# Mutating a minibinder against a DUF302 protein

The starting design is a 70-residue minibinder that lays β-strands and a loop against a DUF302 domain-containing protein from Alphaproteobacteria. Every structure is a prediction, and all binding outcomes are inferred from those models, never measured.

Target: MQVIPSSQSFDKLVESLKTAIASHKMGLVTQACGSCGAKAQGYDIPGNFVAGVFRNDFARRLFAIHVPAGIEAPIRFYVTENADGTATLTYRLPSAIFAAYEVPALAPLGTELDEIFTAITKDAVK

Starting design: MRYLARIFNLDSDEDVEFAEYFDDDKDALRAAFKEIKRLGAYLFAKMGDYLYNFYDKEGNFFIAVIEELN

In silico complex, binder last:
Amino acid sequence: MQVIPSSQSFDKLVESLKTAIASHKMGLVTQACGSCGAKAQGYDIPGNFVAGVFRNDFARRLFAIHVPAGIEAPIRFYVTENADGTATLTYRLPSAIFAAYEVPALAPLGTELDEIFTAITKDAVK
Amino acid sequence: MRYLARIFNLDSDEDVEFAEYFDDDKDALRAAFKEIKRLGAYLFAKMGDYLYNFYDKEGNFFIAVIEELN
């Protein structure tokens, strides 16, 4: 599990993450802001945001190799607010996610996605 | 120019469908929405103030993003 601290606020890290996903030509296809929903209902909780990342060609490769591993798509980034007002970006490496299936053919796809997710992370936390 | 508006076709080998620089975000958003409409968008979704996704009639998946520069 990759846990990357950032000096950015929660809102700024979420914005930076969304921009980084798009700039690396990945689709943000699902999202959930648990803190947003809580705030709308009158509860003030630390920032909490999940982003699901997807692209059709990677998905087709994944399904062609091992359909059950398709449950892992979209692969998620997680942003949480720290007590000091900074934020943390968390994700599981795609290669680590796919390794649990014990299907060797997934490994090249996992490695390729690791490079993309690492690059997204580097840009998001700058 | 403080803003860059881009639209990517994520199912195409071509890098960028639309790219233009603007002085303010309202103009960038206006230009992006004009292009989204021109591309025949459906299943349009707002993922953030500066991030949108959509499909065209051929099933291509697009993203539109506005980036504040420096």

Binder Met47 forms backbone hydrogen bonds with target Lys18 and Gln31 and lies along the target strand from Leu28 to Gln31. Binder Asn53 hydrogen-bonds to that strand's backbone at Leu28. Against the neighbouring target helix, binder Leu51 meets Lys18, Ile63 and Val65 cover Ala22, Glu67 touches Thr19, and Arg6 hydrogen-bonds to Ser23. Binder Phe8, Leu10 and Asp15 gather around the target loop residue Lys25.

Each candidate is compared with its parent, the best design so far.

## p.Leu51His

The candidate with p.Leu51His ranks higher and becomes the parent. Leucine, on the binder's fourth strand, packs against target Lys18 and Leu28. Histidine instead contacts Glu15, Lys18 and Thr19, hydrogen-bonding to Glu15. A ring that can both pack and hydrogen-bond plausibly suits this polar stretch of helix.

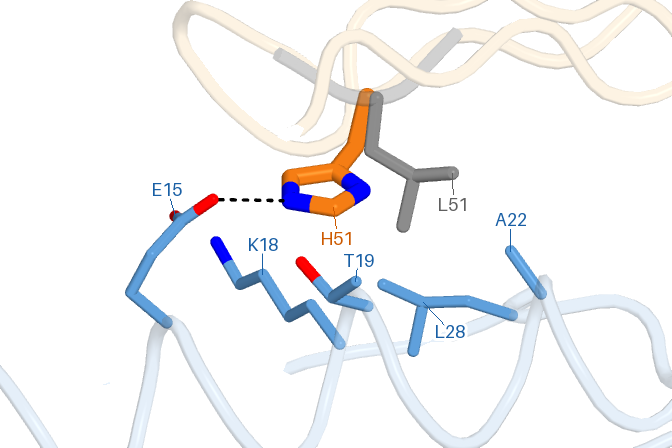
Binder p.Leu51His near Glu15, Lys18 and Leu28, with the old side chain gray, the new one orange and target residues blue. Throughout, dashed lines are the polar contacts of just the one model drawn; the text counts only contacts that most of the models share.

## p.Ile63Lys

The mutation p.Ile63Lys is predicted to be strongly deleterious and is dropped. Isoleucine on the fifth strand covers target Ala22, whereas the lysine variant has no reliable binding pose. Alanine's methyl group offers nothing to offset a buried charge, which may explain the loss.

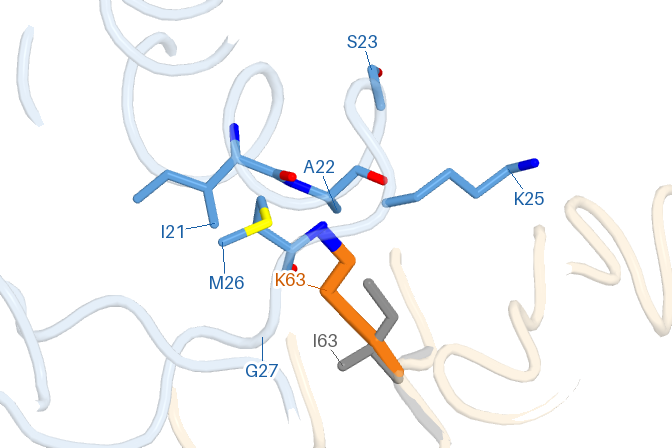
Binder p.Ile63Lys laid onto the parent's pose, near target Ala22, Lys25 and Met26.

## p.Val65Asn + p.Glu67Gln

With p.Val65Asn + p.Glu67Gln, the modelled interaction gets stronger, and both are carried forward. These fifth-strand positions keep their target partners, Ala22 and Thr19 respectively. Binder Phe8 gains contact with Ala22, and binder Tyr55 replaces Asp11 in hydrogen-bonding to target Asn56. Neutral amides may suit the partly polar helix surface, but neither mutation can be credited separately.

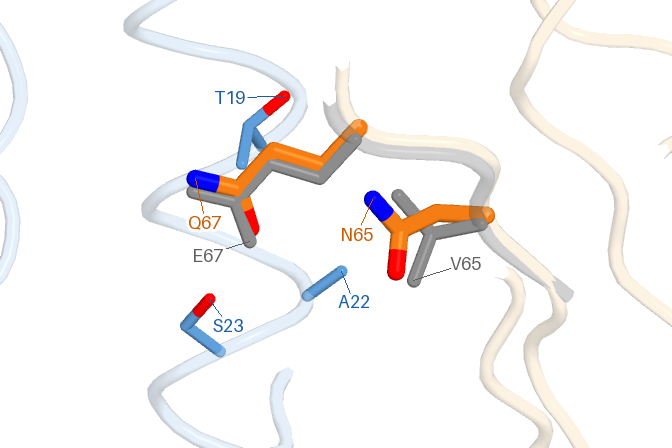
Binder p.Val65Asn + p.Glu67Gln beside target Thr19, Ala22 and Ser23.

## p.Arg6Ile + p.Phe8Gln

The pair p.Arg6Ile + p.Phe8Gln ranks far worse, so the parent stands. On the binder's first strand, Arg6 hydrogen-bonds to target Ser23 while Phe8 rests against Ala22 and Lys25. The mutations remove a hydrogen-bond donor and an aromatic surface together, and no dependable pose remains. Either loss could be responsible.

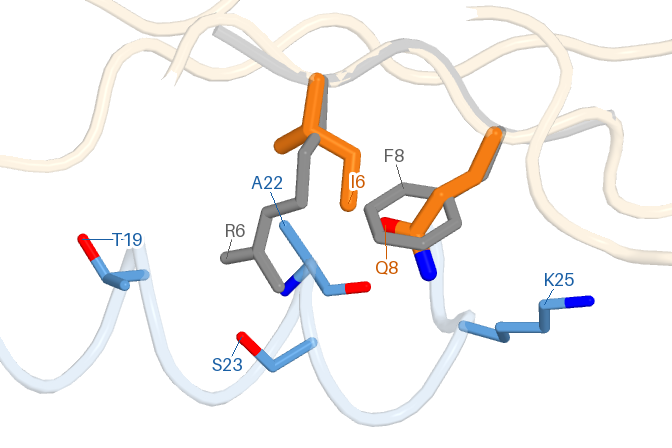
Binder p.Arg6Ile + p.Phe8Gln laid onto the parent's pose, near target Ala22, Ser23 and Lys25.

## p.Tyr50His + p.Ile63Tyr

Combining p.Tyr50His + p.Ile63Tyr weakens the modelled interaction, and neither is kept. Binder loop residue 50 gives up a glancing contact with target Glu15. Tyr63 retains target Ala22 and reaches Leu28, while binder Asn9 and Ser12 gain backbone hydrogen bonds to target Lys25. Binder His51 loses target Thr19. The larger ring may shift the fit, although the pairing leaves the cause uncertain.

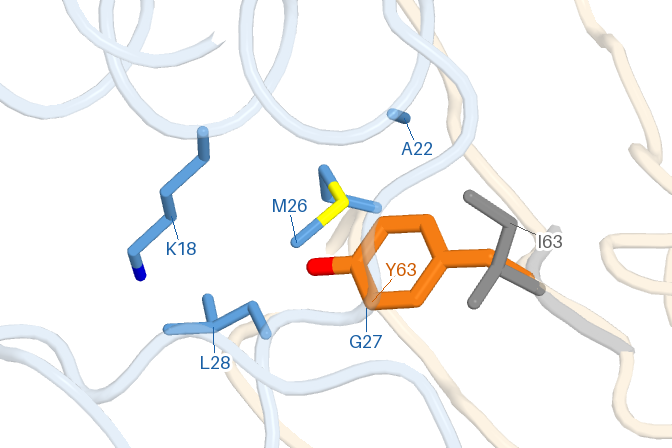
Binder p.Ile63Tyr near target Ala22, Gly27 and Leu28.

## p.Phe44His

The candidate carrying p.Phe44His ranks far higher and is the new parent. Neither side chain at this third-strand position makes steady contact with the target. Elsewhere, binder Asn9 and Ser12 gain backbone hydrogen bonds to target Lys25, binder Phe8 moves from Lys25 to Ser23, and binder His51 releases target Glu15.

The effect is presumably indirect, perhaps through the binder's own packing. The Lys25 bonds cannot be the whole explanation, since the preceding candidate also gains them.

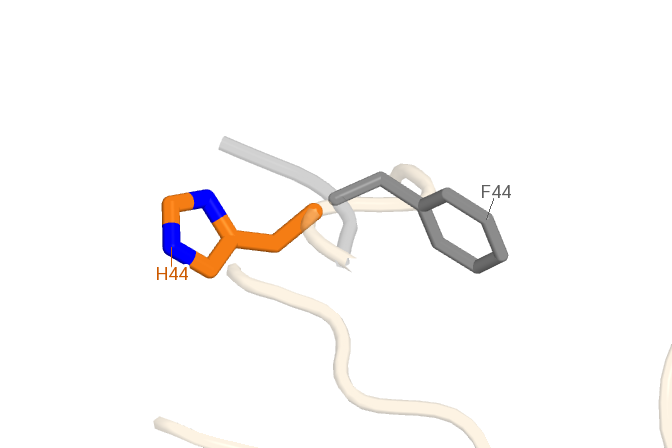
Binder p.Phe44His, with no target residue close enough to be drawn.

## p.Asn9Glu

Introducing p.Asn9Glu is predicted to be strongly deleterious, and asparagine stays. This first-strand position keeps its backbone hydrogen bond to target Lys25, while binder His51 trades target Leu28 for a hydrogen bond to Glu15. Added negative charge could disturb the nearby acidic binder loop, but the contacts do not explain so large a drop.

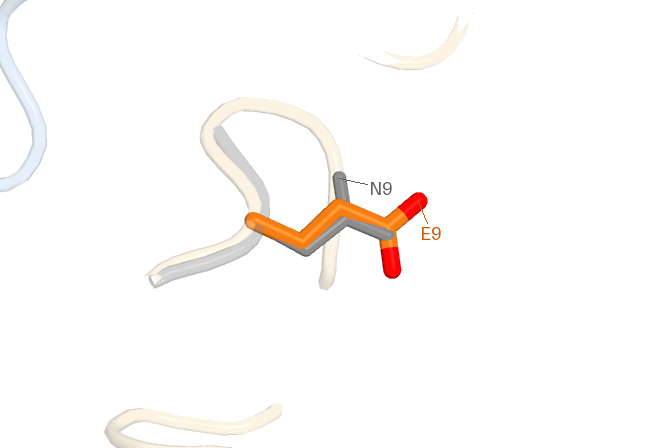
Binder p.Asn9Glu, with no target residue near enough to appear.

## p.Phe61Pro + p.Ile63Glu

The double mutant p.Phe61Pro + p.Ile63Glu ranks much lower and is discarded. In the parent, binder Phe61 only grazes target Gly27 and Val29, and Ile63 covers Ala22. The candidate has no trustworthy pose. Proline lacks the backbone NH used in strand pairing, and glutamate brings charge to a nonpolar contact, so either could disrupt the fifth strand's fit.

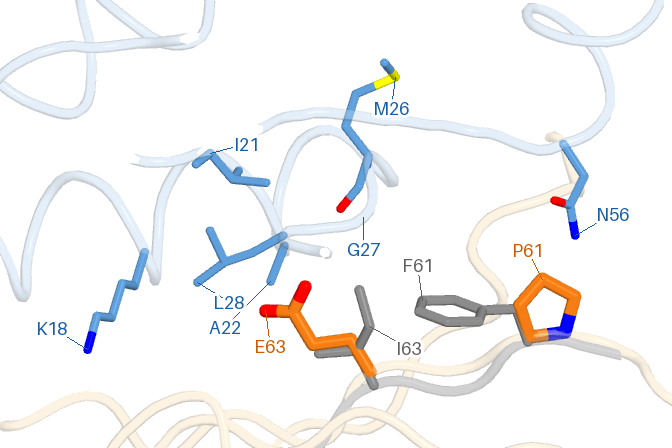
Binder p.Phe61Pro + p.Ile63Glu laid onto the parent's pose, near target Ala22, Gly27 and Leu28.

## p.Gly48Trp

With p.Gly48Trp, the design ranks far worse, and glycine is retained. Binder Gly48 lightly touches target Lys18 and Gln31, right beside the backbone bonds of binder Met47. With tryptophan, the complex cannot be modelled with confidence. The bulky indole probably obstructs this close approach or distorts the third strand.

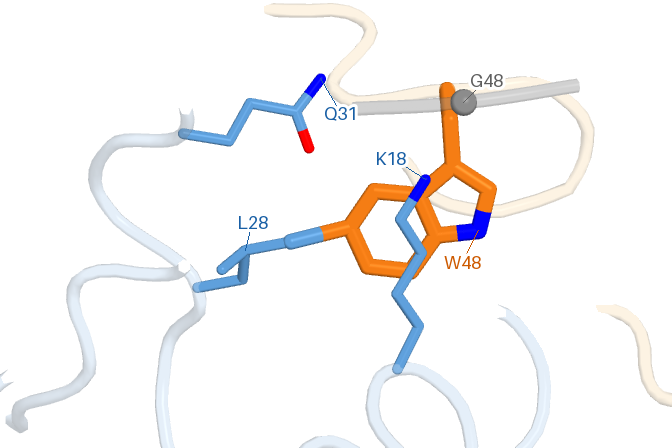
Binder p.Gly48Trp beside target Lys18, Leu28 and Gln31.

## p.Leu10Arg

The modelled interaction gets much weaker with p.Leu10Arg, which is set aside. Leucine in the binder loop lies against target Lys25, Met26 and Arg55. Arginine loses Met26 and stays beside the two positively charged residues. Repulsion and poorer nonpolar packing are likely costs, and a new contact between binder His51 and target Ala22 does not compensate.

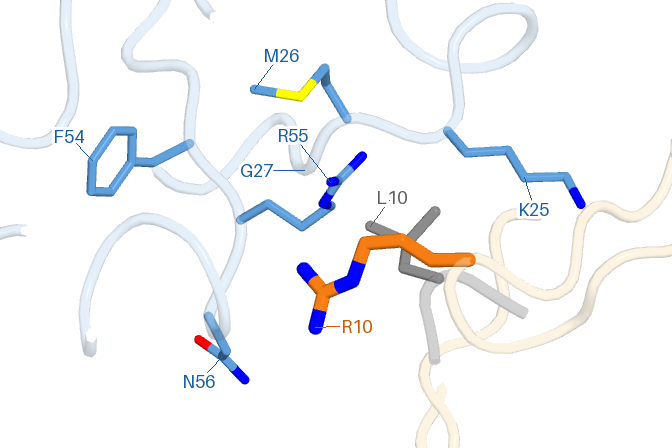
Binder p.Leu10Arg among target Lys25, Met26 and Arg55.

## p.Ile63Phe

The single mutation p.Ile63Phe ranks far lower, leaving the parent unchanged. Like tyrosine earlier, phenylalanine keeps target Ala22 and extends to Leu28. Binder His51 meanwhile loses Leu28 and hydrogen-bonds to target Glu15, suggesting that the ring crowds its neighbour. Position 63 appears to need a compact shape as well as nonpolar character.

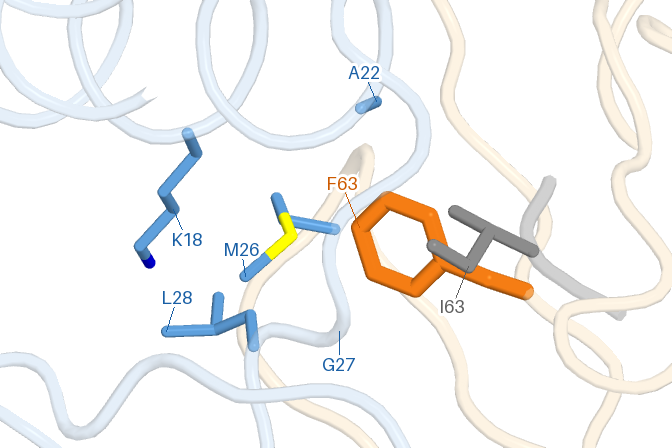
Binder p.Ile63Phe near target Lys18, Ala22 and Leu28.

## p.Leu10Ile + p.Asn53Ala

Together, p.Leu10Ile + p.Asn53Ala are predicted to be highly deleterious and go no further. Binder Ile10 contacts target Lys25 and Arg55 but misses Met26. On the fourth strand, alanine cannot reproduce asparagine's hydrogen bond to the target Leu28 backbone. Binder Met47 also loses its bond to target Gln31, and binder Asn65 leaves target Ala22. The interface seems to loosen broadly, with each mutation's share unknown.

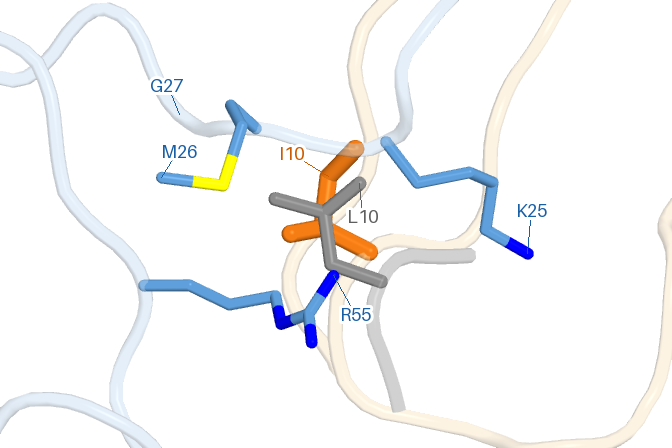
Binder p.Leu10Ile beside target Lys25, Met26 and Arg55.

## p.Leu10Tyr + p.Tyr50Arg

The candidate p.Leu10Tyr + p.Tyr50Arg ranks much worse and is not adopted. Binder Tyr10 keeps all of leucine's partners and adds a hydrogen bond to the target Met26 backbone. Arg50, like the tyrosine it replaces, merely brushes target Glu15. Binder Tyr55 bonds to target Asn56, but binder Met47 loses target Gln31 as a hydrogen-bond partner and binder Ile63 leaves target Ala22. Local gains may come at the expense of the central fit.

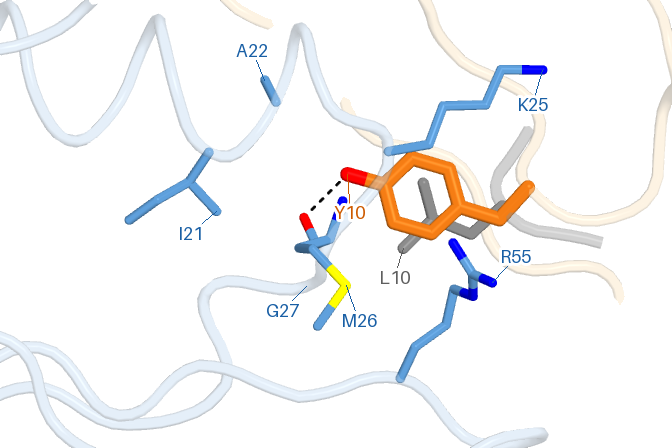
Binder p.Leu10Tyr near target Lys25, Met26 and Arg55.

## p.Ser12Asn + p.Asp15Asn

Under p.Ser12Asn + p.Asp15Asn, the modelled interaction gets weaker, so both are left behind. In the parent's loop, Ser12 makes a backbone hydrogen bond to target Lys25 and Asp15 lightly touches it. Neither asparagine holds steady contact, and binder Asn9 and Glu14 also lose their backbone bonds to Lys25. This suggests a displaced loop, despite new hydrogen bonds from binder Asp11 and His51 to target Asn56 and Glu15, respectively.

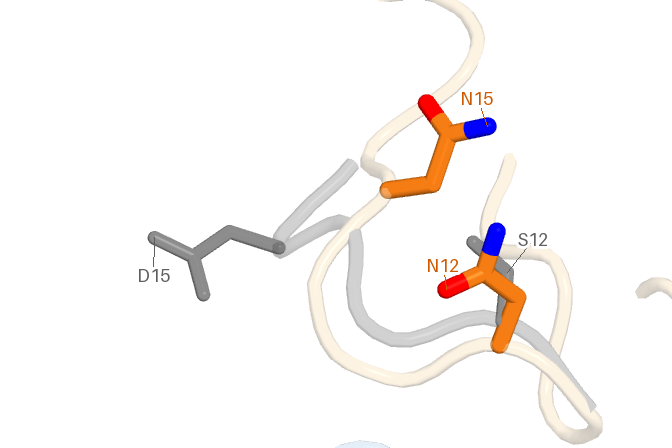
Binder p.Ser12Asn + p.Asp15Asn, with the old binder laid onto the new pose and no target residue close enough to draw.

## p.Asn65Gln

Lengthening the side chain with p.Asn65Gln ranks lower, and the parent is kept. In this parent, binder Asn65 hydrogen-bonds to target Thr19 and packs against Thr19 and Ala22. Glutamine bonds to the Thr19 backbone and loses Ala22, while binder His51 shifts from target Leu28 toward Glu15. The shorter amide seems better matched to the spacing here.

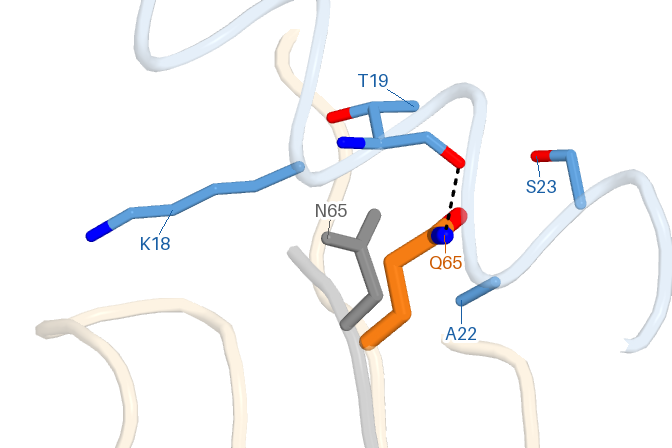
Binder p.Asn65Gln beside target Thr19, Ala22 and Ser23.

## p.His51Leu

The reversion p.His51Leu is predicted to be deleterious, so histidine remains. Both side chains contact target Lys18 and Leu28. With leucine, however, binder Ile63 loses target Ala22 and binder Asn65 loses target Thr19, although binder Tyr55 gains a bond to target Asn56. Since this parent lacks the Glu15 bond, histidine may help mainly by seating neighbouring residues against the helix.

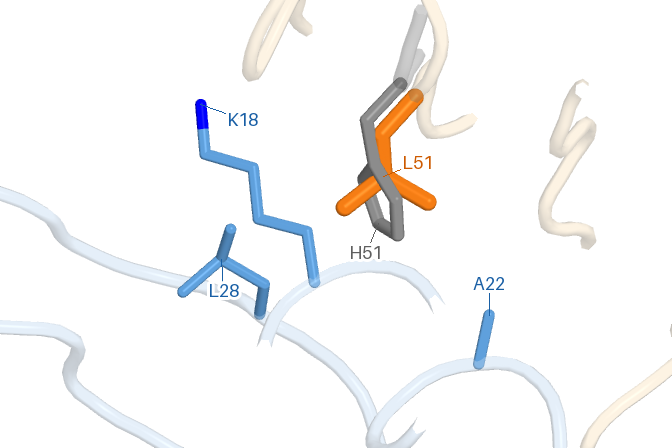
Binder p.His51Leu near target Lys18, Ala22 and Leu28.

## p.His51Trp

The design with p.His51Trp ranks worse and does not replace the parent. Tryptophan keeps target Lys18 and Leu28 and spreads onto Ile21, Ala22 and Gly27. Yet the hydrogen bonds from binder Met47 to target Gln31 and from binder Asn65 to target Thr19 disappear. The larger ring may gain its own contacts by pushing its neighbours out of position.

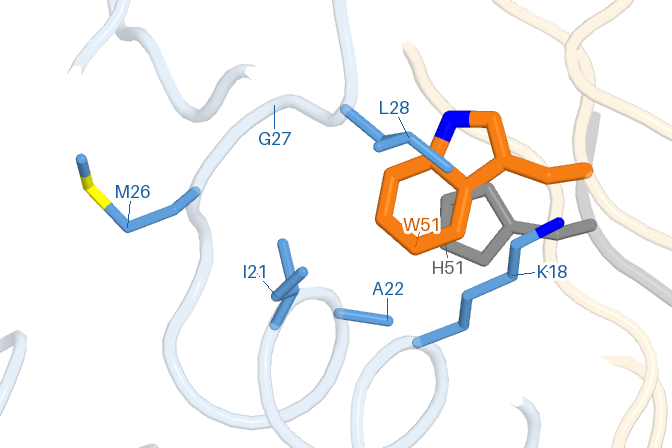
Binder p.His51Trp among target Lys18, Ile21, Ala22, Gly27 and Leu28.

## The resulting design

The best design carries p.Phe44His + p.Leu51His + p.Val65Asn + p.Glu67Gln. It ranks far higher than the start, and its interface is predicted with confidence.

Final design: MRYLARIFNLDSDEDVEFAEYFDDDKDALRAAFKEIKRLGAYLHAKMGDYHYNFYDKEGNFFIANIQELN

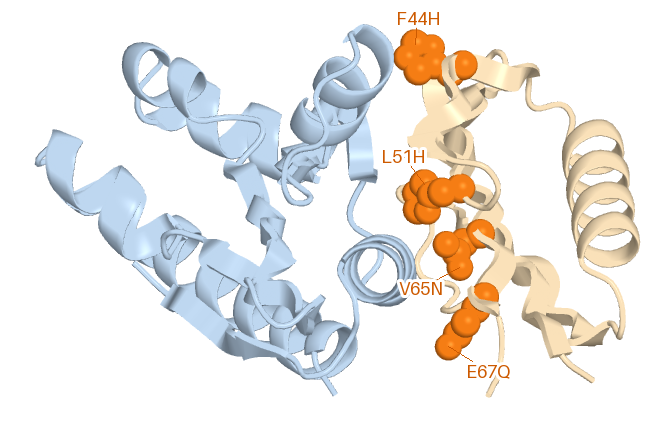
The final complex, with the target pale blue, the binder pale orange and side chains that differ from the start as orange spheres.

## What this target wants from a binder

Along the target strand, the predictions favor close backbone contact: binder Met47 bonded to Gln31 and nearby Lys18, glycine beside it at 48, and Asn53 reaching the Leu28 backbone. Against the target helix, they favor medium-sized binder side chains: histidine at 51, nonpolar isoleucine at 63 over Ala22, and asparagine at 65, introduced with Gln67, beside Thr19. Binder Arg6 and Phe8 are worth keeping near target Ser23, though they are tested only together.

Around target Lys25, the models favor leucine at binder position 10 and a loop that presents the backbones of Asn9, Ser12 and Glu14. Binder His44 brings a large predicted benefit without steady target contact.

The predictions disfavor charge or aromatic bulk at binder position 63, tryptophan at 48 or 51, glutamine at 65, arginine at 10 and glutamate at 9. Extra contacts at one position repeatedly accompany a lower rank when established contacts elsewhere are lost.